# Mutating an antibody Fv against a 2Fe-2S ferredoxin-type protein

The target was a 2Fe-2S ferredoxin-type domain-containing protein from Paenibacillaceae.

Target sequence: MTIELKGRRVTKEVEPETGMTILELALKHDVDWGFSCSRGTCARCRCLVEEGAEFLSEPNDREWDRLDEEELEEGFRLGCQTAVIGMGPVKVRNKPYF

Starting antibody Fv: VH: EVQLVQSGAEVKKPGESLKISCKGSGYTFGEFAIGWVRQMPGKGLEWMGDIEPQNSYTYYSEKFKVQVTISADKSISTAYLQWSSLKASDTAMYYCARLGLEGGDAYGYWGQGTLVTVSS VL: DIVMTQTPLSLSVTPGQPASISCRSSQSLVRKKGDLMLHWYLQKPGQSPQLLIYEGTNRYEGVPDRFSGSGSGTDFTLKISRVEAEDVGVYYCMQTYQLPFTFGQGTKVEIK

All structures and effects on binding described here came from computation rather than experiment. Residues are numbered sequentially along each chain, not by an antibody numbering scheme.

The site consisted mostly of target loops. The heavy chain lay along the target's Trp33 to Arg39 stretch and formed salt bridges with target Arg8, Arg39 and Arg44. The light chain covered a partly helical target segment from Trp64 to Glu71, along with the target's aromatic tail, Tyr97 and Phe98. Each design was built on, and compared with, the best design so far.

## 1. Heavy-chain Y57S

Y57S, in CDR-H2, was predicted to be harmful. Heavy-chain Tyr57 had rested against target Arg8 and Arg9, and serine is too short to offer a similar surface. Lost packing is only a plausible cause, since the mutant could not be placed reliably on the target. Tyrosine stayed.

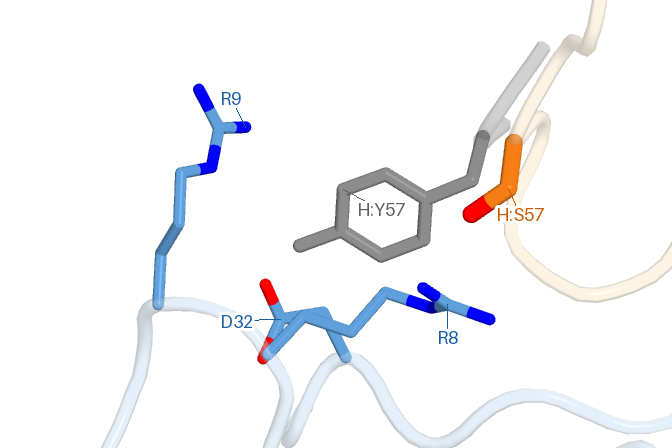
Heavy-chain Y57S, with the old side chain in gray, the new one in orange, and target Arg8, Arg9 and Asp32 in blue. Dashes in these pictures mark polar contacts in a single prediction; a bond that most other predictions lack is treated as absent in the text.

## 2. Heavy-chain F32W/N55S

With F32W/N55S, the modelled interaction was essentially unchanged. In CDR-H1, tryptophan kept phenylalanine's contact with target Cys37 and also reached Arg39. In CDR-H2, serine gave up asparagine's hydrogen bond to the target Trp33 backbone and found no lasting partner. A gain may have offset a loss, or neither mutation mattered much. Neither was kept.

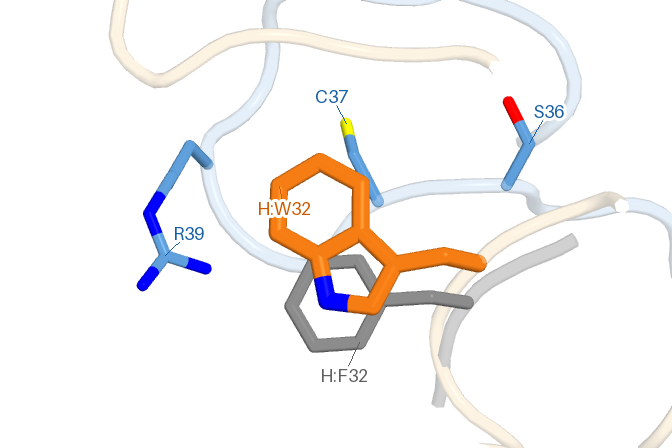
Heavy-chain F32W beside target Ser36, Cys37 and Arg39.

## 3. Heavy-chain Y57R

Y57R was computed to be strongly unfavorable and was dropped. It put a positive charge where the heavy-chain tyrosine had touched target Arg8 and Arg9. Repulsion among the arginines could explain the large penalty, although no dependable bound structure was available to check this.

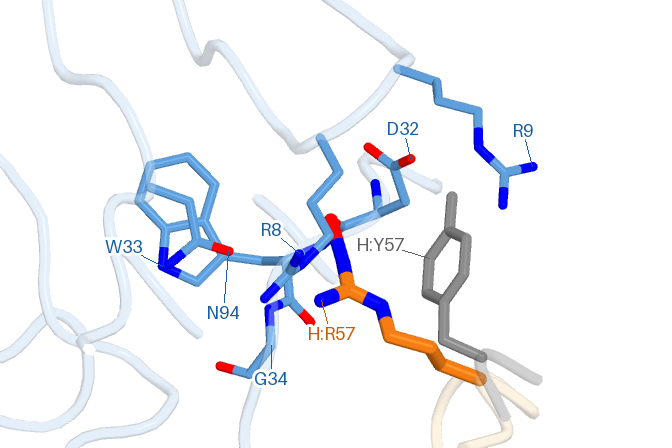
Heavy-chain Y57R among target residues including Arg8, Arg9 and Asp32.

## 4. Heavy-chain E102S

The modelled interaction got weaker with E102S, in CDR-H3. Heavy-chain Glu102 had formed a salt bridge with target Arg39, which a short, neutral serine cannot do. The mutant's placement was uncertain, but the result suggests that an acid near Arg39 was useful. Glutamate was retained.

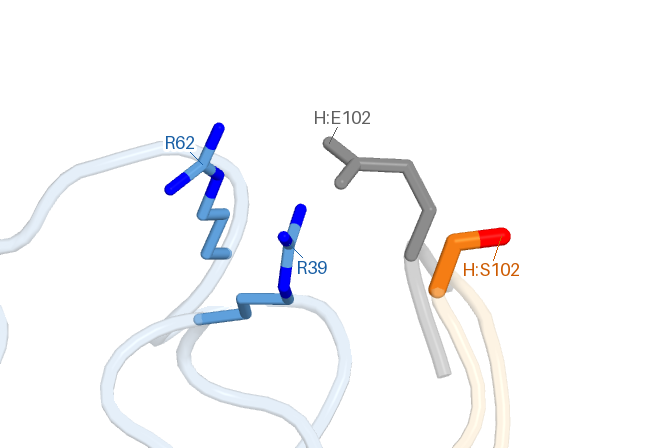
Heavy-chain E102S with target Arg39 and Arg62.

## 5. Heavy-chain N55L

N55L was predicted to be very harmful and was set aside. Leucine's side chain cannot reproduce asparagine's hydrogen bond to the target Trp33 backbone. Yet serine had also lost that bond in design 2, alongside F32W, at no net cost. Leucine's nonpolar bulk may therefore have been the greater problem, though the mutant complex was too uncertain to tell.

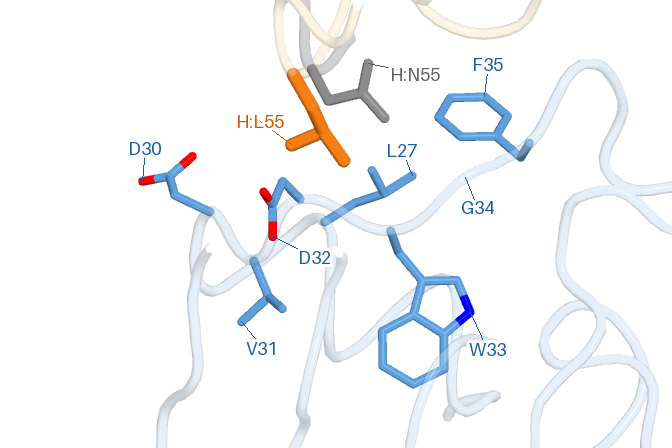
Heavy-chain N55L near target Leu27 and the Asp30 to Phe35 stretch.

## 6. Heavy-chain F32Y

F32Y was predicted to be harmless, but offered no advantage. Like tryptophan before it, tyrosine touched target Arg39 as well as Cys37, phenylalanine's partner. This position seemed to accept different aromatic rings without profiting from the added contact. The starting Fv remained the best design so far.

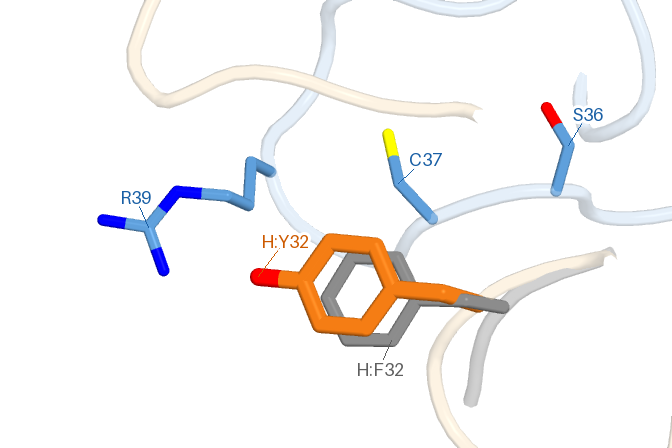
Heavy-chain F32Y next to target Ser36, Cys37 and Arg39.

## 7. Light-chain K32P

K32P, in CDR-L1, was predicted to be helpful. Lysine had lain against target Asp68 and Glu71 without forming a salt bridge to either. Proline kept the Glu71 contact and met target Tyr97. Its ring suits an aromatic neighbor and also restricts the backbone, so better packing or a steadier loop may have contributed. K32P was carried forward.

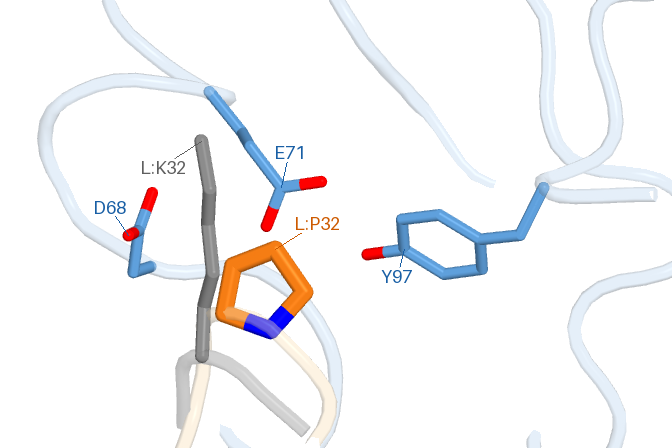
Light-chain K32P with target Asp68, Glu71 and Tyr97.

## 8. Heavy-chain L101D

The modelled interaction got stronger with L101D, in CDR-H3. Leucine had only grazed target Thr41, whereas aspartate formed a salt bridge with target Arg39.

Other heavy-chain contacts shifted too: Asp105 paired with target Arg44, Tyr59 and Asp105 met target Phe98, and Phe32 and Ala33 lost their hold on target Cys37 and Ser36. The gain could reflect the new Arg39 contact, this rearrangement, or both. L101D joined K32P in the best design so far.

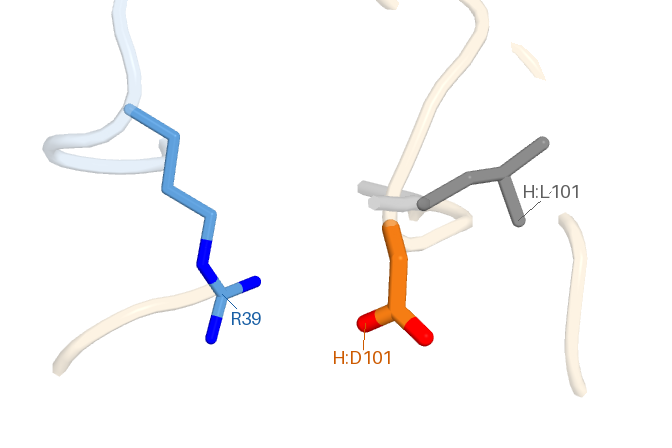
Heavy-chain L101D beside target Arg39.

## 9. Light-chain R31V

R31V, in CDR-L1, was computed to be highly unfavorable. Light-chain Arg31 had leaned on target Tyr97, while valine held no consistent contact. Heavy-chain Asp105 also lost touch with target Phe98. Arginine's long side chain and flat tip suit an aromatic ring, and valine probably lacked the reach. Arginine stayed.

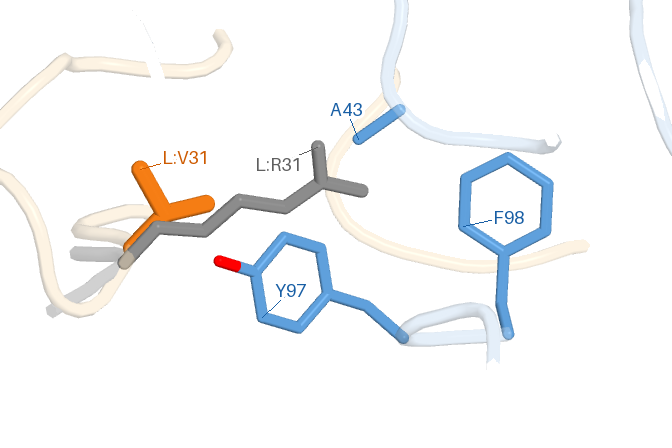
Light-chain R31V with target Ala43, Tyr97 and Phe98.

## 10. Light-chain L99W

L99W, in CDR-L3, weakened the modelled interaction. Tryptophan preserved leucine's contact with target Phe98 and added one with Arg44, but heavy-chain Tyr59 and Asp105 both came away from Phe98. The bulkier side chain may have disturbed the packing that the two chains shared around that ring, and it was not adopted.

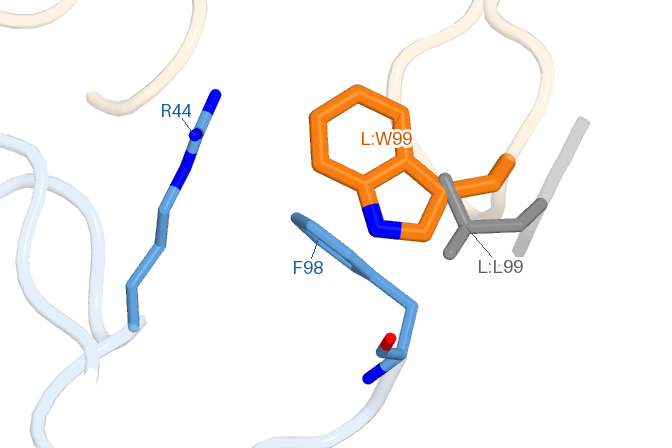
Light-chain L99W near target Arg44 and Phe98.

## 11. Heavy-chain D105E

D105E, in CDR-H3, was computed to be neutral. Glutamate maintained aspartate's salt bridge with target Arg44 and its contact with Phe98, while adding a hydrogen bond to target Ser36. Either acid apparently served, and the extra bond brought no net benefit. Aspartate remained.

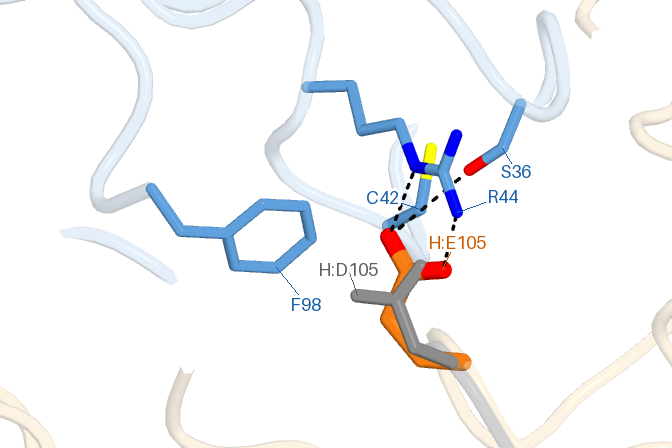
Heavy-chain D105E among target Ser36, Cys42, Arg44 and Phe98.

## 12. Heavy-chain D101Y

D101Y left the modelled interaction about as strong as before. Tyrosine replaced the salt bridge to target Arg39 with packing against the same residue. This refines the reading of design 8: engaging Arg39, which leucine had not done, may have mattered more than carrying a negative charge. The best design so far kept aspartate.

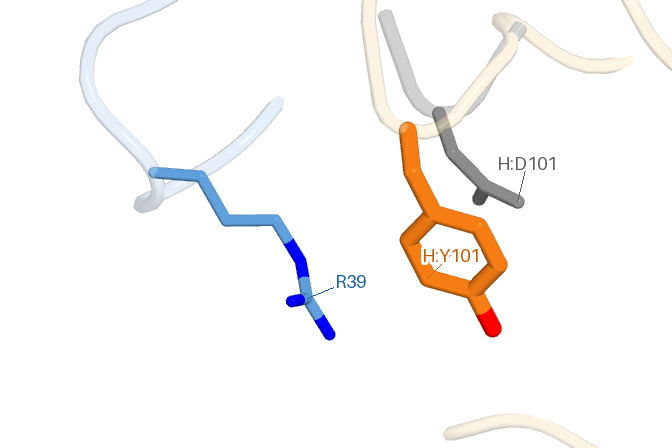
Heavy-chain D101Y beside target Arg39.

## 13. Light-chain F101Y

F101Y, in CDR-L3, was predicted to be very harmful. Phenylalanine had nestled against target Phe98, whereas tyrosine hydrogen-bonded to target Arg44 instead. Among other shifts, heavy-chain Tyr59 also lost Phe98. Accommodating a single hydroxyl seems to have cost aromatic packing worth much more than the new bond. Phenylalanine was retained.

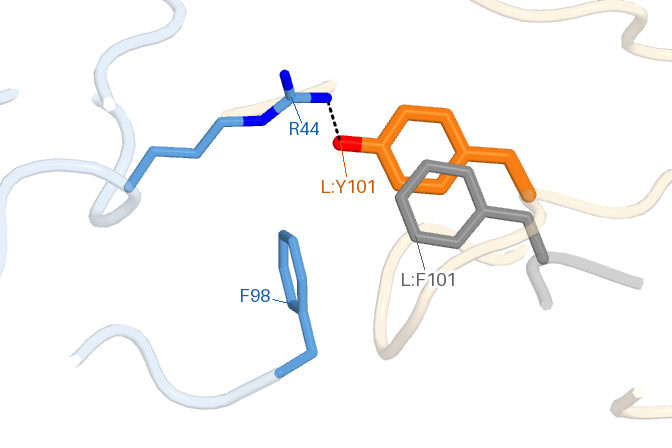
Light-chain F101Y with target Arg44 and Phe98.

## 14. Heavy-chain E52R

With E52R, in CDR-H2, the modelled interaction got much weaker. Glutamate had formed salt bridges with target Arg8 and Arg44 and a hydrogen bond to the Phe35 backbone. Arginine still touched Phe35 but brought its positive charge close to Arg44, and heavy-chain Asn55 lost its bond to target Trp33. Exchanging attraction for repulsion was the likely cause, and the mutation was discarded.

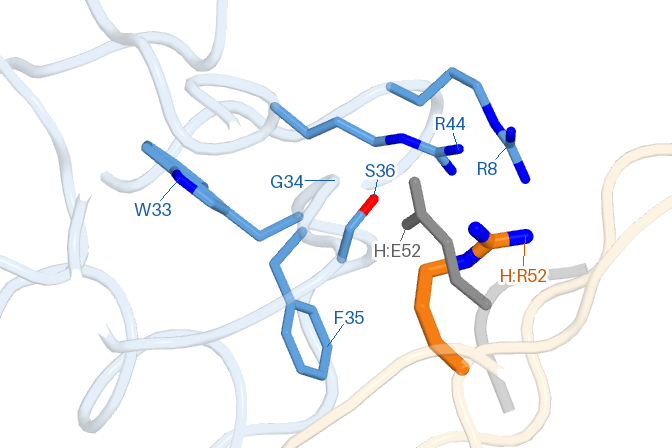
Heavy-chain E52R with target Arg8, Arg44 and the Trp33 to Ser36 stretch.

## 15. Heavy-chain L99V

L99V, in CDR-H3, was predicted to be harmless, with no clear gain. Valine sat against target Ser36 as leucine had, suggesting that a smaller aliphatic side chain was enough for this contact. Leucine stayed.

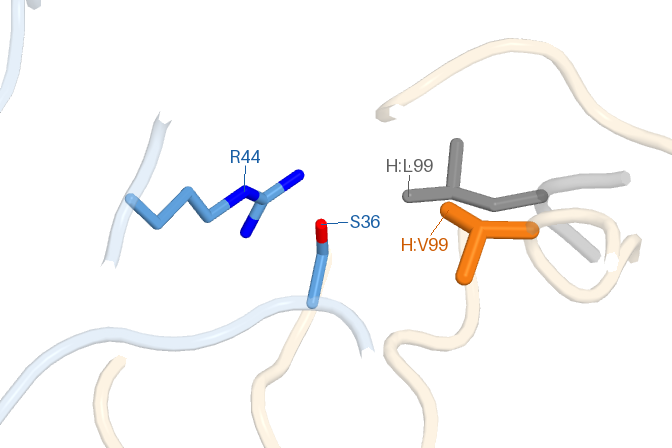
Heavy-chain L99V near target Ser36 and Arg44.

## 16. Heavy-chain Y57L / light-chain D35W

Together, Y57L/D35W were computed to be favorable. Heavy-chain Leu57 kept tyrosine's contact with target Arg8 and exchanged Arg9 for Asp32. Leucine offers more packing surface than serine without arginine's charge, which may explain why it was accommodated.

In CDR-L1, light-chain Trp35 gave up aspartate's salt bridge with target Arg66, lay against that arginine instead, and hydrogen-bonded to the target Asp65 backbone. Heavy-chain Glu52 also lost its salt bridge to target Arg8. Both mutations were carried forward, but neither was tried alone, so the credit cannot be divided.

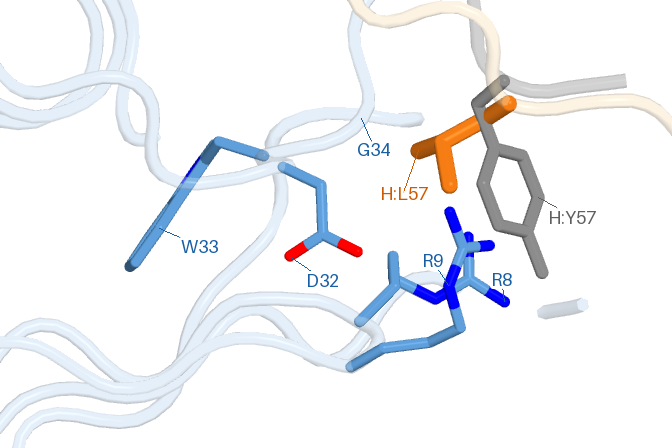
Heavy-chain Y57L with target Arg8, Arg9 and Asp32 to Gly34.

## 17. Light-chain P32L/K33P

Together, P32L/K33P were computed to be strongly unfavorable. Light-chain Pro32 had touched target Asp68, Glu71 and Tyr97, while light-chain Lys33 had run along target Asp65 to Asp68 and hydrogen-bonded to the Trp64 backbone. Moving the proline may have reshaped CDR-L1 as well as removing lysine's reach. No trustworthy bound arrangement emerged, and neither mutation could be blamed alone. Both were dropped.

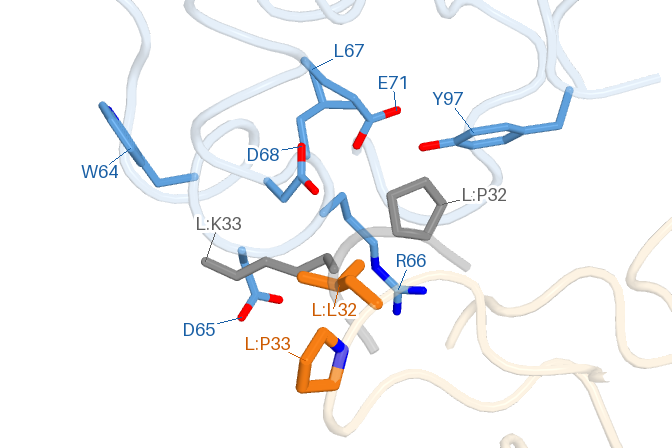
Light-chain P32L/K33P, overlaid on the earlier design's pose, with target Trp64 to Asp68, Glu71 and Tyr97.

## 18. Heavy-chain F32Y / light-chain W35H

F32Y/W35H made little difference to the modelled interaction. Heavy-chain Tyr32 settled against target Cys37, which phenylalanine had only brushed. Light-chain His35 preserved tryptophan's contacts with target Arg66 and the Asp65 backbone, adding packing and another hydrogen bond with Asp65. Since F32Y had been neutral earlier, histidine probably stood in adequately for tryptophan. Neither mutation was kept.

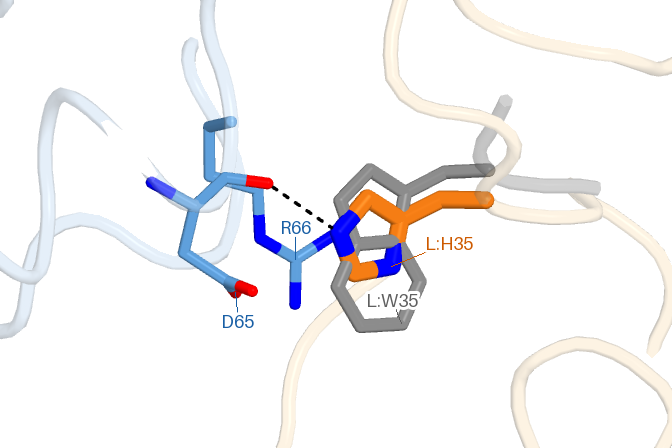
Light-chain W35H beside target Asp65 and Arg66.

## The best design and what this target wants

Design 16 was the best overall, combining heavy-chain Y57L/L101D with light-chain K32P/D35W. Its predicted interaction was far stronger than that of the starting Fv, and its interface was modelled with confidence.

Final sequence: VH: EVQLVQSGAEVKKPGESLKISCKGSGYTFGEFAIGWVRQMPGKGLEWMGDIEPQNSLTYYSEKFKVQVTISADKSISTAYLQWSSLKASDTAMYYCARLGDEGGDAYGYWGQGTLVTVSS VL: DIVMTQTPLSLSVTPGQPASISCRSSQSLVRPKGWLMLHWYLQKPGQSPQLLIYEGTNRYEGVPDRFSGSGSGTDFTLKISRVEAEDVGVYYCMQTYQLPFTFGQGTKVEIK

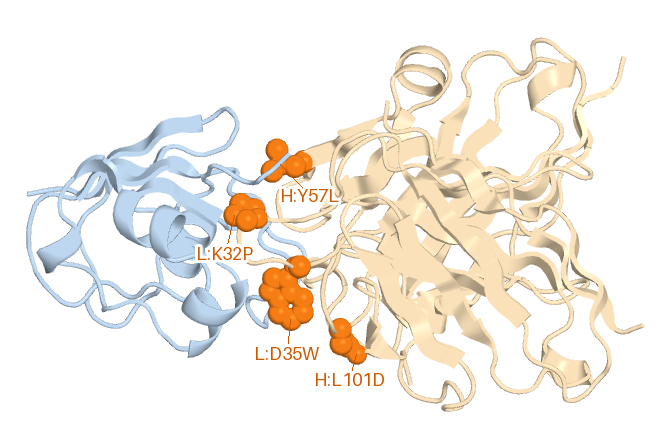
The whole final complex, with the target in pale blue, the binder in pale orange, and side chains that differ from the start as orange spheres.

The predictions favor acids facing the target's arginines. Heavy-chain Asp50, Glu52 and Asp105 all paired with target Arg44, and glutamate also served at 105. Near target Arg39, they favor heavy-chain Glu102 and either aspartate or tyrosine at 101, although neither position held a steady contact in the final model.

At the target's aromatic tail, they favor close packing: light-chain Arg31 and Pro32 against Tyr97, and light-chain Leu99 and Phe101 with heavy-chain Tyr59 around Phe98. Along target Trp64 to Asp68, light-chain Lys33 and Glu55 carried the interface together with a hydrogen-bonding ring at light-chain 35. Heavy-chain 57 appears to suit a sizeable uncharged side chain, and heavy-chain 55 a small polar one. Heavy-chain 32 and 99 tolerated conservative changes.

The predictions argue against positive charge at heavy-chain 52 or 57, serine at heavy-chain 57 or 102, and leucine at heavy-chain 55. In the light chain, they disfavor valine at 31, shifting the proline from 32 to 33, and adding bulk or a hydroxyl beside target Phe98, even when that creates a new contact.